The target was a SUKH-4 family immunity protein from Streptomycetaceae.

Target sequence: MATHEELISLYSEDGVILLDEAASKARGLPDEEAAQLARTGLPTFVDVLFTLKVRGAPRVFSLLPVETGEETVAVFILGGPTDDAALRYFLDLRRGYVVLLAGGPEGSQAEIVNATLADFTEFLYRVSLHKQETAQVPVSVRSSRARELRTRLAARDPLAFAAPDSWWSMIMDALEGPRRPDAA

Its binding site had two parts. One was a largely helical surface, hydrophobic around target W167, M170, I171, A174 and L175 and bordered by acidic residues such as D83, D84, D165 and D173. The other consisted of strands and loops, including target V66 to T68, F90, D92 and S108 to I112.

Starting binder: MSVLNSLIYRVIREVVYSFYLDDGDEDDEEAVEAYLEERKARLEERSARGSGANRYPVSSNVLQ

Predicted complex (target, then binder):
Amino acid sequence: MATHEELISLYSEDGVILLDEAASKARGLPDEEAAQLARTGLPTFVDVLFTLKVRGAPRVFSLLPVETGEETVAVFILGGPTDDAALRYFLDLRRGYVVLLAGGPEGSQAEIVNATLADFTEFLYRVSLHKQETAQVPVSVRSSRARELRTRLAARDPLAFAAPDSWWSMIMDALEGPRRPDAA
Amino acid sequence: MSVLNSLIYRVIREVVYSFYLDDGDEDDEEAVEAYLEERKARLEERSARGSGANRYPVSSNVLQ
């Protein structure tokens, strides 16, 4: 599990935000998630995968109710995969899921990305680390290491890979890359 | 293609170009474009099925 020291080693101190634990609890975040955000933190930007700087509403770190059919669930906005006003990651404060939400004129759609905030943070960190460590190696080595990474991440959070077309499944497929026609 | 799948496709495209095409290898570009067309088709099949195992039910328009 990624630590605060691991995050700042990769992203720098300015690239990791810590939230106040007592303030987070007072706002209604559960103990586990408040501790995670206060002690480990969250990267502020992960190229292509995550940013705190989102346009429009709801704003990052806001709390709001979401209707989920038969119940209303409090959620906490974490950021988005891009700055697009139509996209948000949020934390479901009842079940602990990290959810990717997309809006549109026809209504919202949403998908569970990770079982926990800690797993989401770990995935962002390990993918970032993979990109850094493989920047100067041949494509075949990058692909092989991405497959190994998928195995470790799937053992960590099997929910993230529950279907071949889930969010992280498609991201890891992209990191593994296309198979070359003549590759042995 | 649904709004979510269209946005997912955009992000996947960016990931592939960011991580895979940094060398400018022409054979890799052809393989990447074929791969992206396959991914687009998979997303269209996903949209036609209506939901995956990870669907989160949302009945209100949270973003609008």
């Amino acid at each position: 599990m990624a630590t605060h020291e691991e995050l700042i080693s990769l992203y720098s101190e300015d690239g990791v935000i810590l939230l106040d634990e007592a303030a987070s609890k007072a706002r209604g975040l559960p103990d586990e998630e408040a501790a995670q955000l206060a002690r480990t933190g969250l990267p502020t930007f992960v190229d292509v995968l995550f940013t705190l700087k989102v346009r429009g509403a709801p704003r990052v770190f806001s709390l709001l109710p979401v209707e989920t059919g038969e119940e209303t669930v409090a959620v906490f906005i974490l950021g988005g995969p891009t700055d697009d006003a139509a996209l948000r990651y949020f934390l479901d404060l009842r079940r602990g899921y990290v959810v990717l939400l997309a809006g549109g004129p026809e209504g919202s759609q949403a998908e569970i990305v990770n079982a926990t905030l800690a797993d989401f943070t770990e995935f962002l960190y390990r993918v970032s680390l993979h990109k850094q460590e493989t920047a100067q190696v041949p494509v075949s080595v990058r692909s092989s290491r991405a497959r190994e990474l998928r195995t470790r991440l799937a053992a960590r959070d099997p929910l993230a890979f529950a279907a071949p077309d889930s969010w992280w499944s498609m991201i890891m497929d992209a990191l593994e890359g296309p198979r070359r026609p003549d590759a042995a | 293609m649904s709004v979510l799948n269209s946005l997912i496709y955009r992000v996947i495209r960016e990931v592939v170009y960011s991580f895979y095409l940094d060398d400018g290898d022409e054979d890799d570009e052809e393989a990447v474009e074929a791969y992206l067309e396959e991914r687009k088709a998979r997303l269209e099949e996903r949209s036609a099925r209506g939901s995956g195992a990870n669907r989160y039910p949302v009945s209100s328009n949270v973003l609008q």

This 64-residue minibinder laid its first helix along the hydrophobic surface, with its second helix alongside and an extended tail across the strands. Every structure and outcome below was computed, so each change in binding is a prediction rather than a measurement. All mutations were in the binder.

## Design 1: E14R, Y20W, Y35Q

Together, E14R, Y20W and Y35Q were predicted to be advantageous relative to the starting binder. Binder R14 kept the glutamate's contact with target V48 and added hydrogen bonds to target T82. Binder Y20 had rested against target V139, G177 and P178; the larger tryptophan also reached R142, L175 and E176 and hydrogen-bonded to the A174 backbone. Binder Q35 gave up the tyrosine's hydrogen bonds to the backbone of target D173 and A174 and lay against G177 and P178. The gains at positions 14 and 20 plausibly outweighed that loss, though their contributions could not be separated here. All three mutations were carried forward.

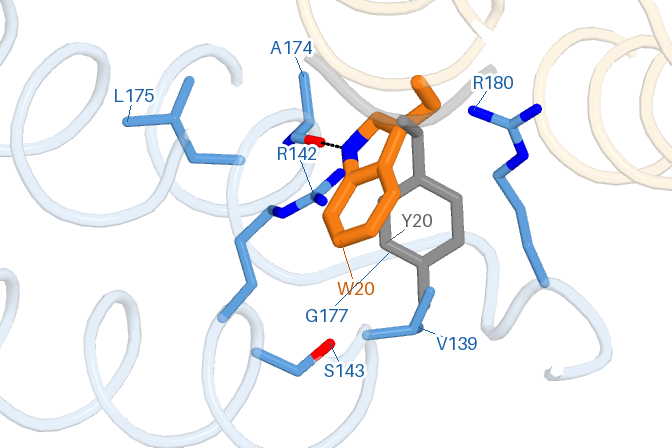
Y20W is shown near target V139, R142, A174, L175 and P178, with the old side chain gray, the new one orange and target residues blue. In every panel, a dashed line is a polar contact in that particular model; the text goes by what most predictions agree on, which may be fewer bonds.

## Design 2: S2N, R10E, I12L, R55D

With S2N, R10E, I12L and R55D, the binder was predicted to bind more weakly than the best design so far. Binder R10 had formed a salt bridge with target D84, which glutamate could not replace, and binder R14 also lost its hydrogen bonds to target T82. Leucine at position 12 met target M170 and I171 as isoleucine had, while positions 2 and 55 remained marginal. Placing a negative charge beside an acidic target loop was a likely cause, and the set was dropped.

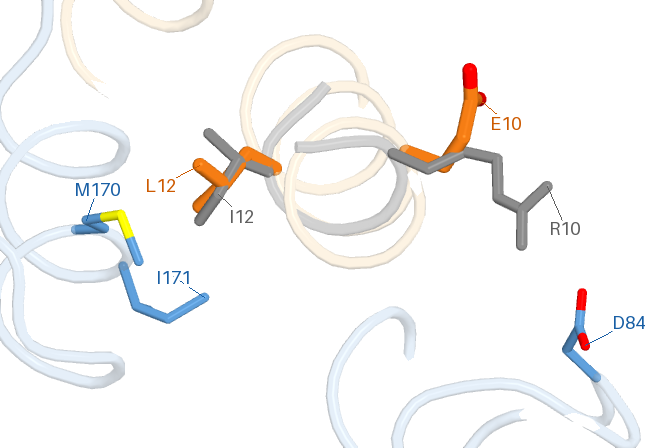
I12L and R10E are shown with target D84, M170 and I171.

## Design 3: F19G, L21F, Y56R, N61D

The combination of F19G, L21F, Y56R and N61D was predicted to be severely damaging. The binder could not be placed reliably, so only the old contacts offered clues. Binder F19 had leaned on target H130, K131 and L175, and binder Y56 had sat among target T68, F90, V99 and I112, hydrogen-bonding to D92. Binder L21 and N61 had made little or no contact. Removing two well-packed rings probably mattered most, and glycine may also have destabilized the first helix. None of the four was kept.

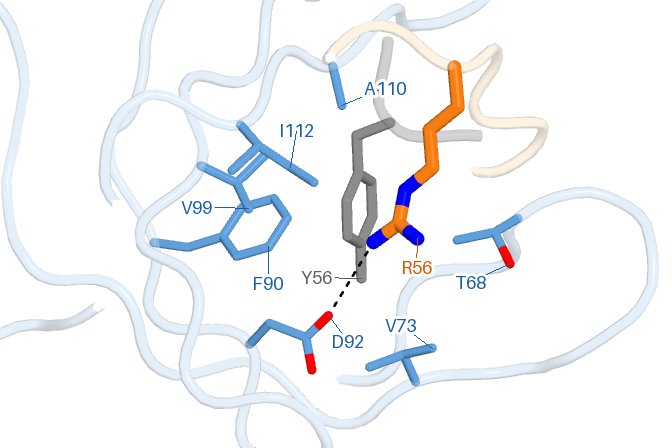
Y56R is shown among target T68, F90, D92, V99 and I112.

## Design 4: S60G

S60G was predicted to be tolerated, leaving binding about the same. Serine had only grazed target S108, whereas glycine formed a backbone-to-backbone hydrogen bond with it, perhaps because it can adopt a wider range of conformations. Binder V58 also gained contact with target A110. These additions brought no clear benefit, and design 1 remained the best design so far.

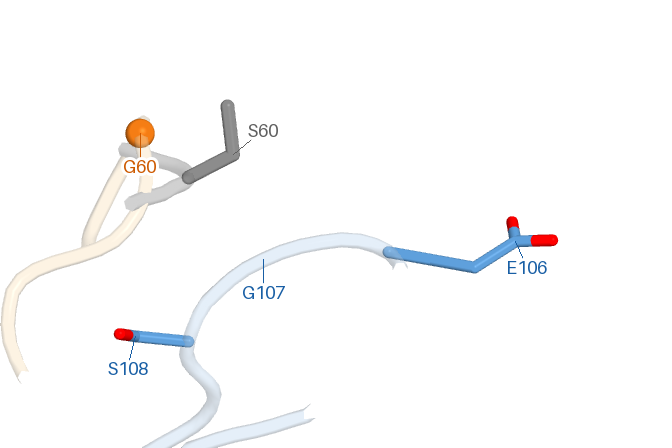
S60G is shown beside target E106, G107 and S108.

## Design 5: Q35F

The Q35F variant was predicted to bind more tightly. In the second helix, phenylalanine retained the glutamine's contacts with target G177 and P178 and extended to D173 and A174. A flat, nonpolar ring probably covered the end of this target helix better than a flexible amide did. Nearby, binder R39 gained contact with target M170 as binder I8 lost it, and R39 gave up a hydrogen bond to the target D173 backbone. Q35F was carried forward.

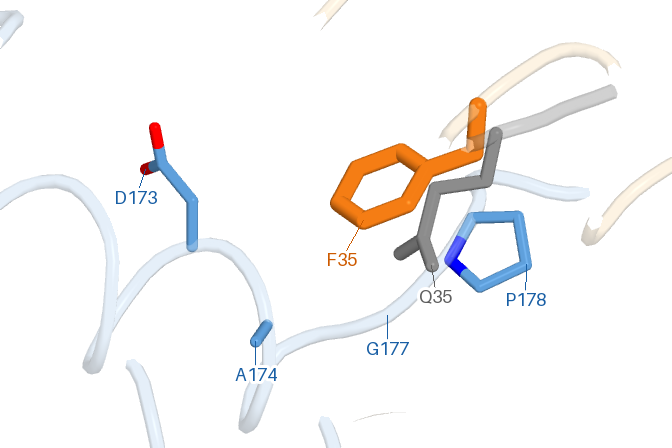
Q35F is shown with target D173, A174, G177 and P178.

## Design 6: F19Y

F19Y was predicted to be damaging. Tyrosine preserved the packing against target K131 and L175 and the backbone hydrogen bond to R142, and it added hydrogen bonds to target H130 and T134. Elsewhere on the first helix, however, binder L7 lost contact with target A86, and binder R14 lost its bonds to target T82. Accommodating the hydroxyl may have shifted the helix, or the new bonds may not have repaid the cost of removing water from it. Phenylalanine stayed.

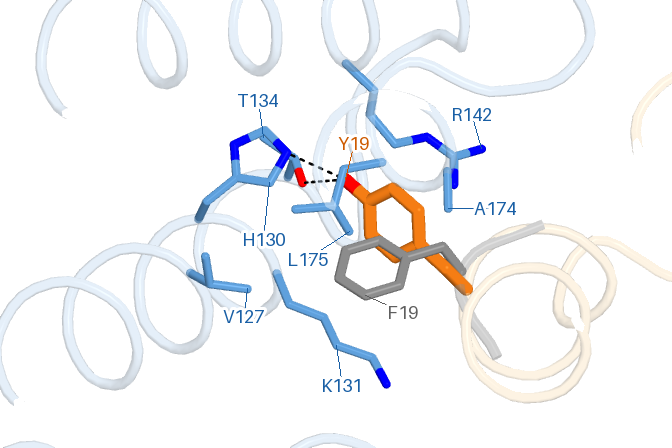
F19Y is shown with target H130, K131, T134, R142 and L175.

## Design 7: V3R

On its own, V3R was predicted to be neutral. At the start of the first helix, arginine kept the backbone hydrogen bond that valine had made to target Q109 and added a bond to the backbone of target G103. A bond from a long, flexible side chain at the edge of an interface may be worth little. Design 5 remained the best design so far.

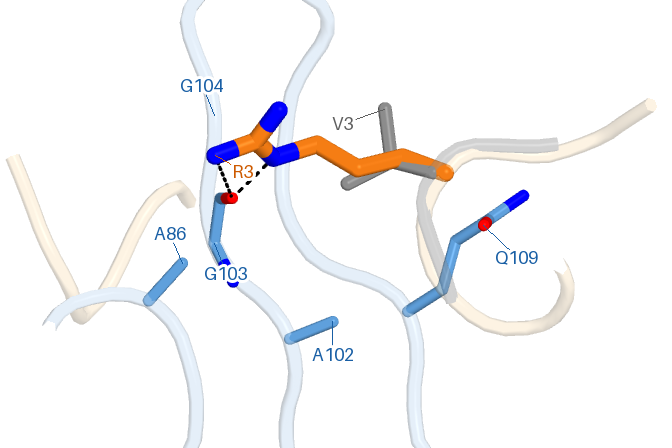
V3R is shown near target G103, G104 and Q109.

## Design 8: V3R, V32I, S59T, S60G

Combining V3R, V32I, S59T and S60G was predicted to be advantageous. Binder R3 again reached the target G103 backbone, this time without the bond to Q109. Binder T59 kept the serine's backbone pairing with target E67 and added another hydrogen bond to that backbone, while binder G60 paired with target S108. Position 32 still only brushed target P178, and the salt bridge from binder R10 to target D84 disappeared.

V3R and S60G had each made little difference alone, so the gain may have come from S59T, from V32I or from several small effects together. Firmer attachment of the tail was one plausible explanation. All four mutations were carried forward.

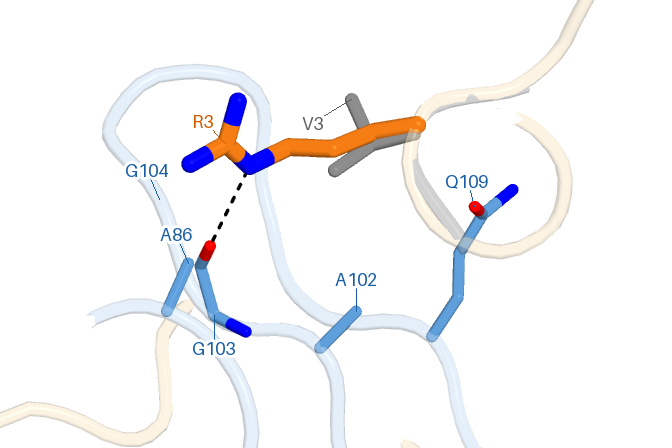
V3R is shown with target A86, A102, G103, G104 and Q109.

## Design 9: V11Y, R49Y, V58H

A binder carrying V11Y, R49Y and V58H was predicted to bind far more weakly. Binder V11 had fitted against target P81 and W167; tyrosine also reached T82, I171 and the V48 backbone. Binder H58 traded the valine's contact with target V66 for L101, Q109 and A110 and hydrogen-bonded to S108. Against these additions, R49Y removed a salt bridge to target D165, and binder R3 and L4 lost their hydrogen bonds to target G103 and Q109. The bulky ring at position 11 may have displaced the helix, compounding the lost charge pair. The mutations were discarded.

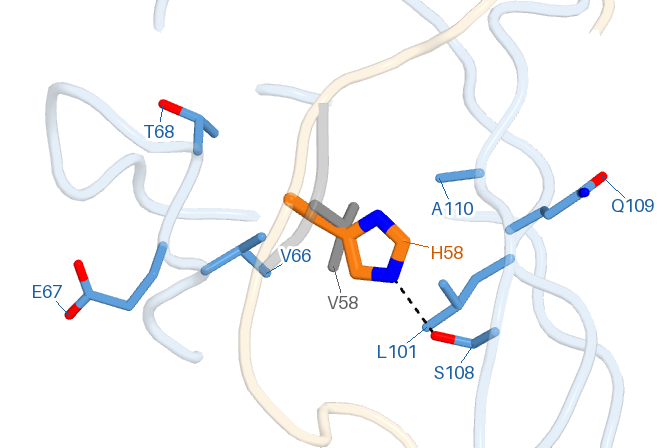
V58H is shown among target V66, L101, S108, Q109 and A110.

## Design 10: R14E

R14E, a return to the starting residue, was predicted to be strongly damaging. In the best design so far, this arginine hydrogen-bonded to the side chain and backbone of target T82 and formed a salt bridge with D83. Glutamate retained only the contact with target V48 and was probably repelled by the acidic loop. As a single mutation, it isolated the value of arginine here and suggested that E14R had contributed to the gain in design 1. Arginine was retained.

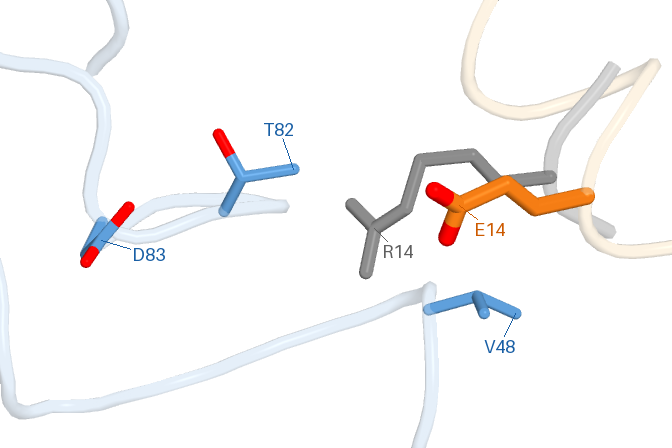
R14E is shown with target V48, T82 and D83.

## Design 11: I32V, N54M, Y56Q

Introducing I32V, N54M and Y56Q gave a design predicted to bind much more weakly. Binder Q56 kept the backbone pairing with target A110 but lost all of the tyrosine's packing and its hydrogen bond to target D92. Binder M54 still paired with target I112 and touched L159, but lacked the asparagine's side-chain bonds to their backbones. Position 32 stayed peripheral. Binder T59, G60 and V62 also lost hydrogen bonds, suggesting that the tail loosened, most plausibly for want of the ring at position 56. The set was not kept.

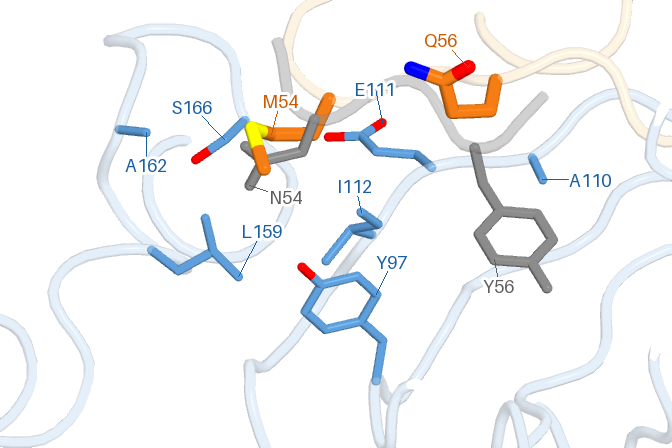
Y56Q and N54M are shown with target A110, E111, I112 and L159.

## Design 12: S2N, R14P, W20M, F35V

S2N, R14P, W20M and F35V were together predicted to be highly damaging. Proline removed the bonds from position 14 to target T82 and D83 and probably distorted the first helix. Binder M20 and V35 each touched only target P178, where the aromatic rings had also engaged A174, G177 and their neighbors. Position 2 hardly met the target with either residue. A restored salt bridge between binder R10 and target D84 did not make up for these losses, and the design was set aside.

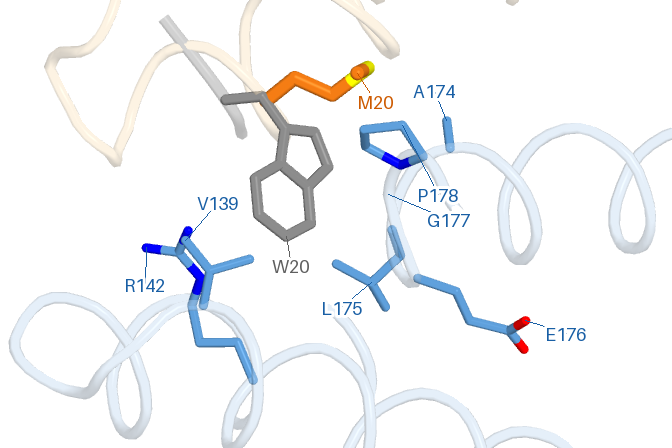
W20M is shown near target V139, R142 and A174 through P178.

## Design 13: R42N

R42N was predicted to be tolerated, with no clear change in binding. Binder R42 had lain against target D165 and formed a salt bridge with D173, whereas asparagine made no lasting contact. The bridge may have been dispensable because binder R39 also paired with target D173. Design 8 remained the best design so far.

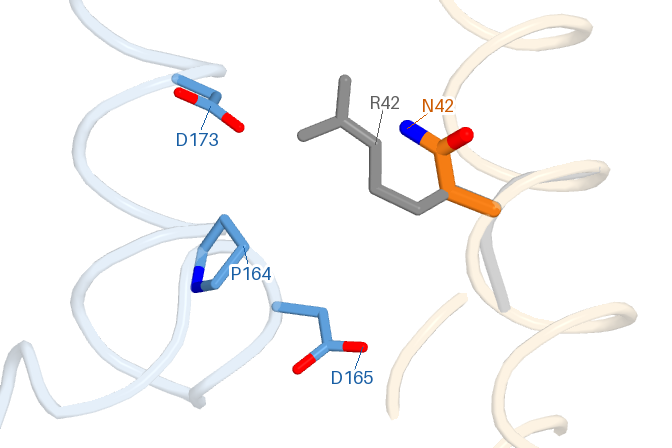
R42N is shown with target P164, D165 and D173.

## Design 14: L43S, R46V, V58F, N61H

With L43S, R46V, V58F and N61H, binding was predicted to be far weaker. Serine at position 43 largely lost the leucine's hydrophobic contact with target M170. Binder V46 touched target P164 and D165 but could not reproduce the arginine's salt bridge to E111 or its bond to the D165 backbone, and binder R49 lost its salt bridge too. In the tail, binder F58 added contact with target L101, while binder H61 no longer rested on target G107. A weakened grip by the second helix was the likeliest explanation, although no mutation was tested alone. None was carried forward.

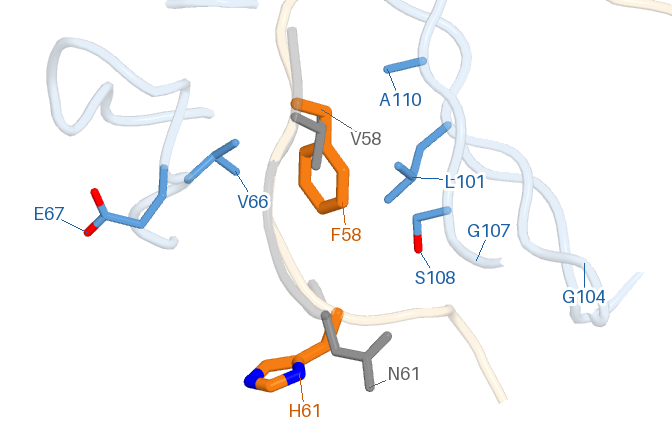
V58F and N61H are shown with target V66, L101, G107 and S108.

## Design 15: F35V, Y56H, V58S

The set F35V, Y56H and V58S was predicted to be very damaging. Binder V35 again lost the ring's contacts with target A174 and G177. Binder H56 preserved the hydrogen bonds to target D92 and A110 and much of the packing, but no longer reached T68 or E111. Binder S58 only skimmed the surface where valine had rested on target V66 and S108. Shrinking all three side chains probably sacrificed too much nonpolar contact, and the mutations were rejected.

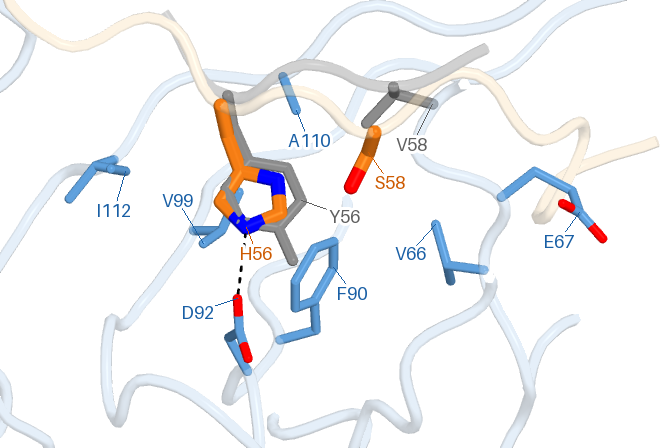
Y56H and V58S are shown among target V66, F90, D92, V99 and I112.

## The best design and what the target favored

Design 8 was the best overall. It was predicted to bind far more tightly than the starting binder, with a confidently modelled interface, and differed from it by V3R, E14R, Y20W, V32I, Y35F, S59T and S60G.

Final binder: MSRLNSLIYRVIRRVVYSFWLDDGDEDDEEAIEAFLEERKARLEERSARGSGANRYPVTGNVLQ

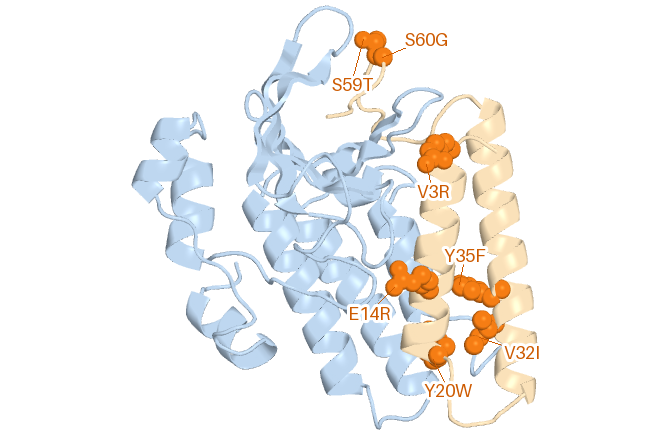
The final complex is shown with the target pale blue, the binder pale orange and the side chains that differ from the start as orange spheres.

Single mutations gave the clearest guidance. The predictions favored arginine over glutamate at binder position 14, beside target T82 and D83; phenylalanine over glutamine at 35, against target A174 to P178; and phenylalanine over tyrosine at 19. Combined mutations pointed less directly to tryptophan at 20, a compact hydrophobic residue at 11, leucine at 43 and arginines at 46 and 49, facing target E111 and D165. In the tail, they favored tyrosine at 56, which both packed against the strands and bonded to target D92, with asparagine at 54, valine at 58, and threonine and glycine at 59 and 60 for hydrogen bonds to the target backbone.

Binder positions 3 and 42 appeared more forgiving. The predictions argued against negative charge near target D83 and D84, proline or glycine in the first helix, and smaller replacements for the aromatic residues at the interface. They also gave little reason to pursue extra hydrogen bonds or bulk when these came at the expense of contacts already in place.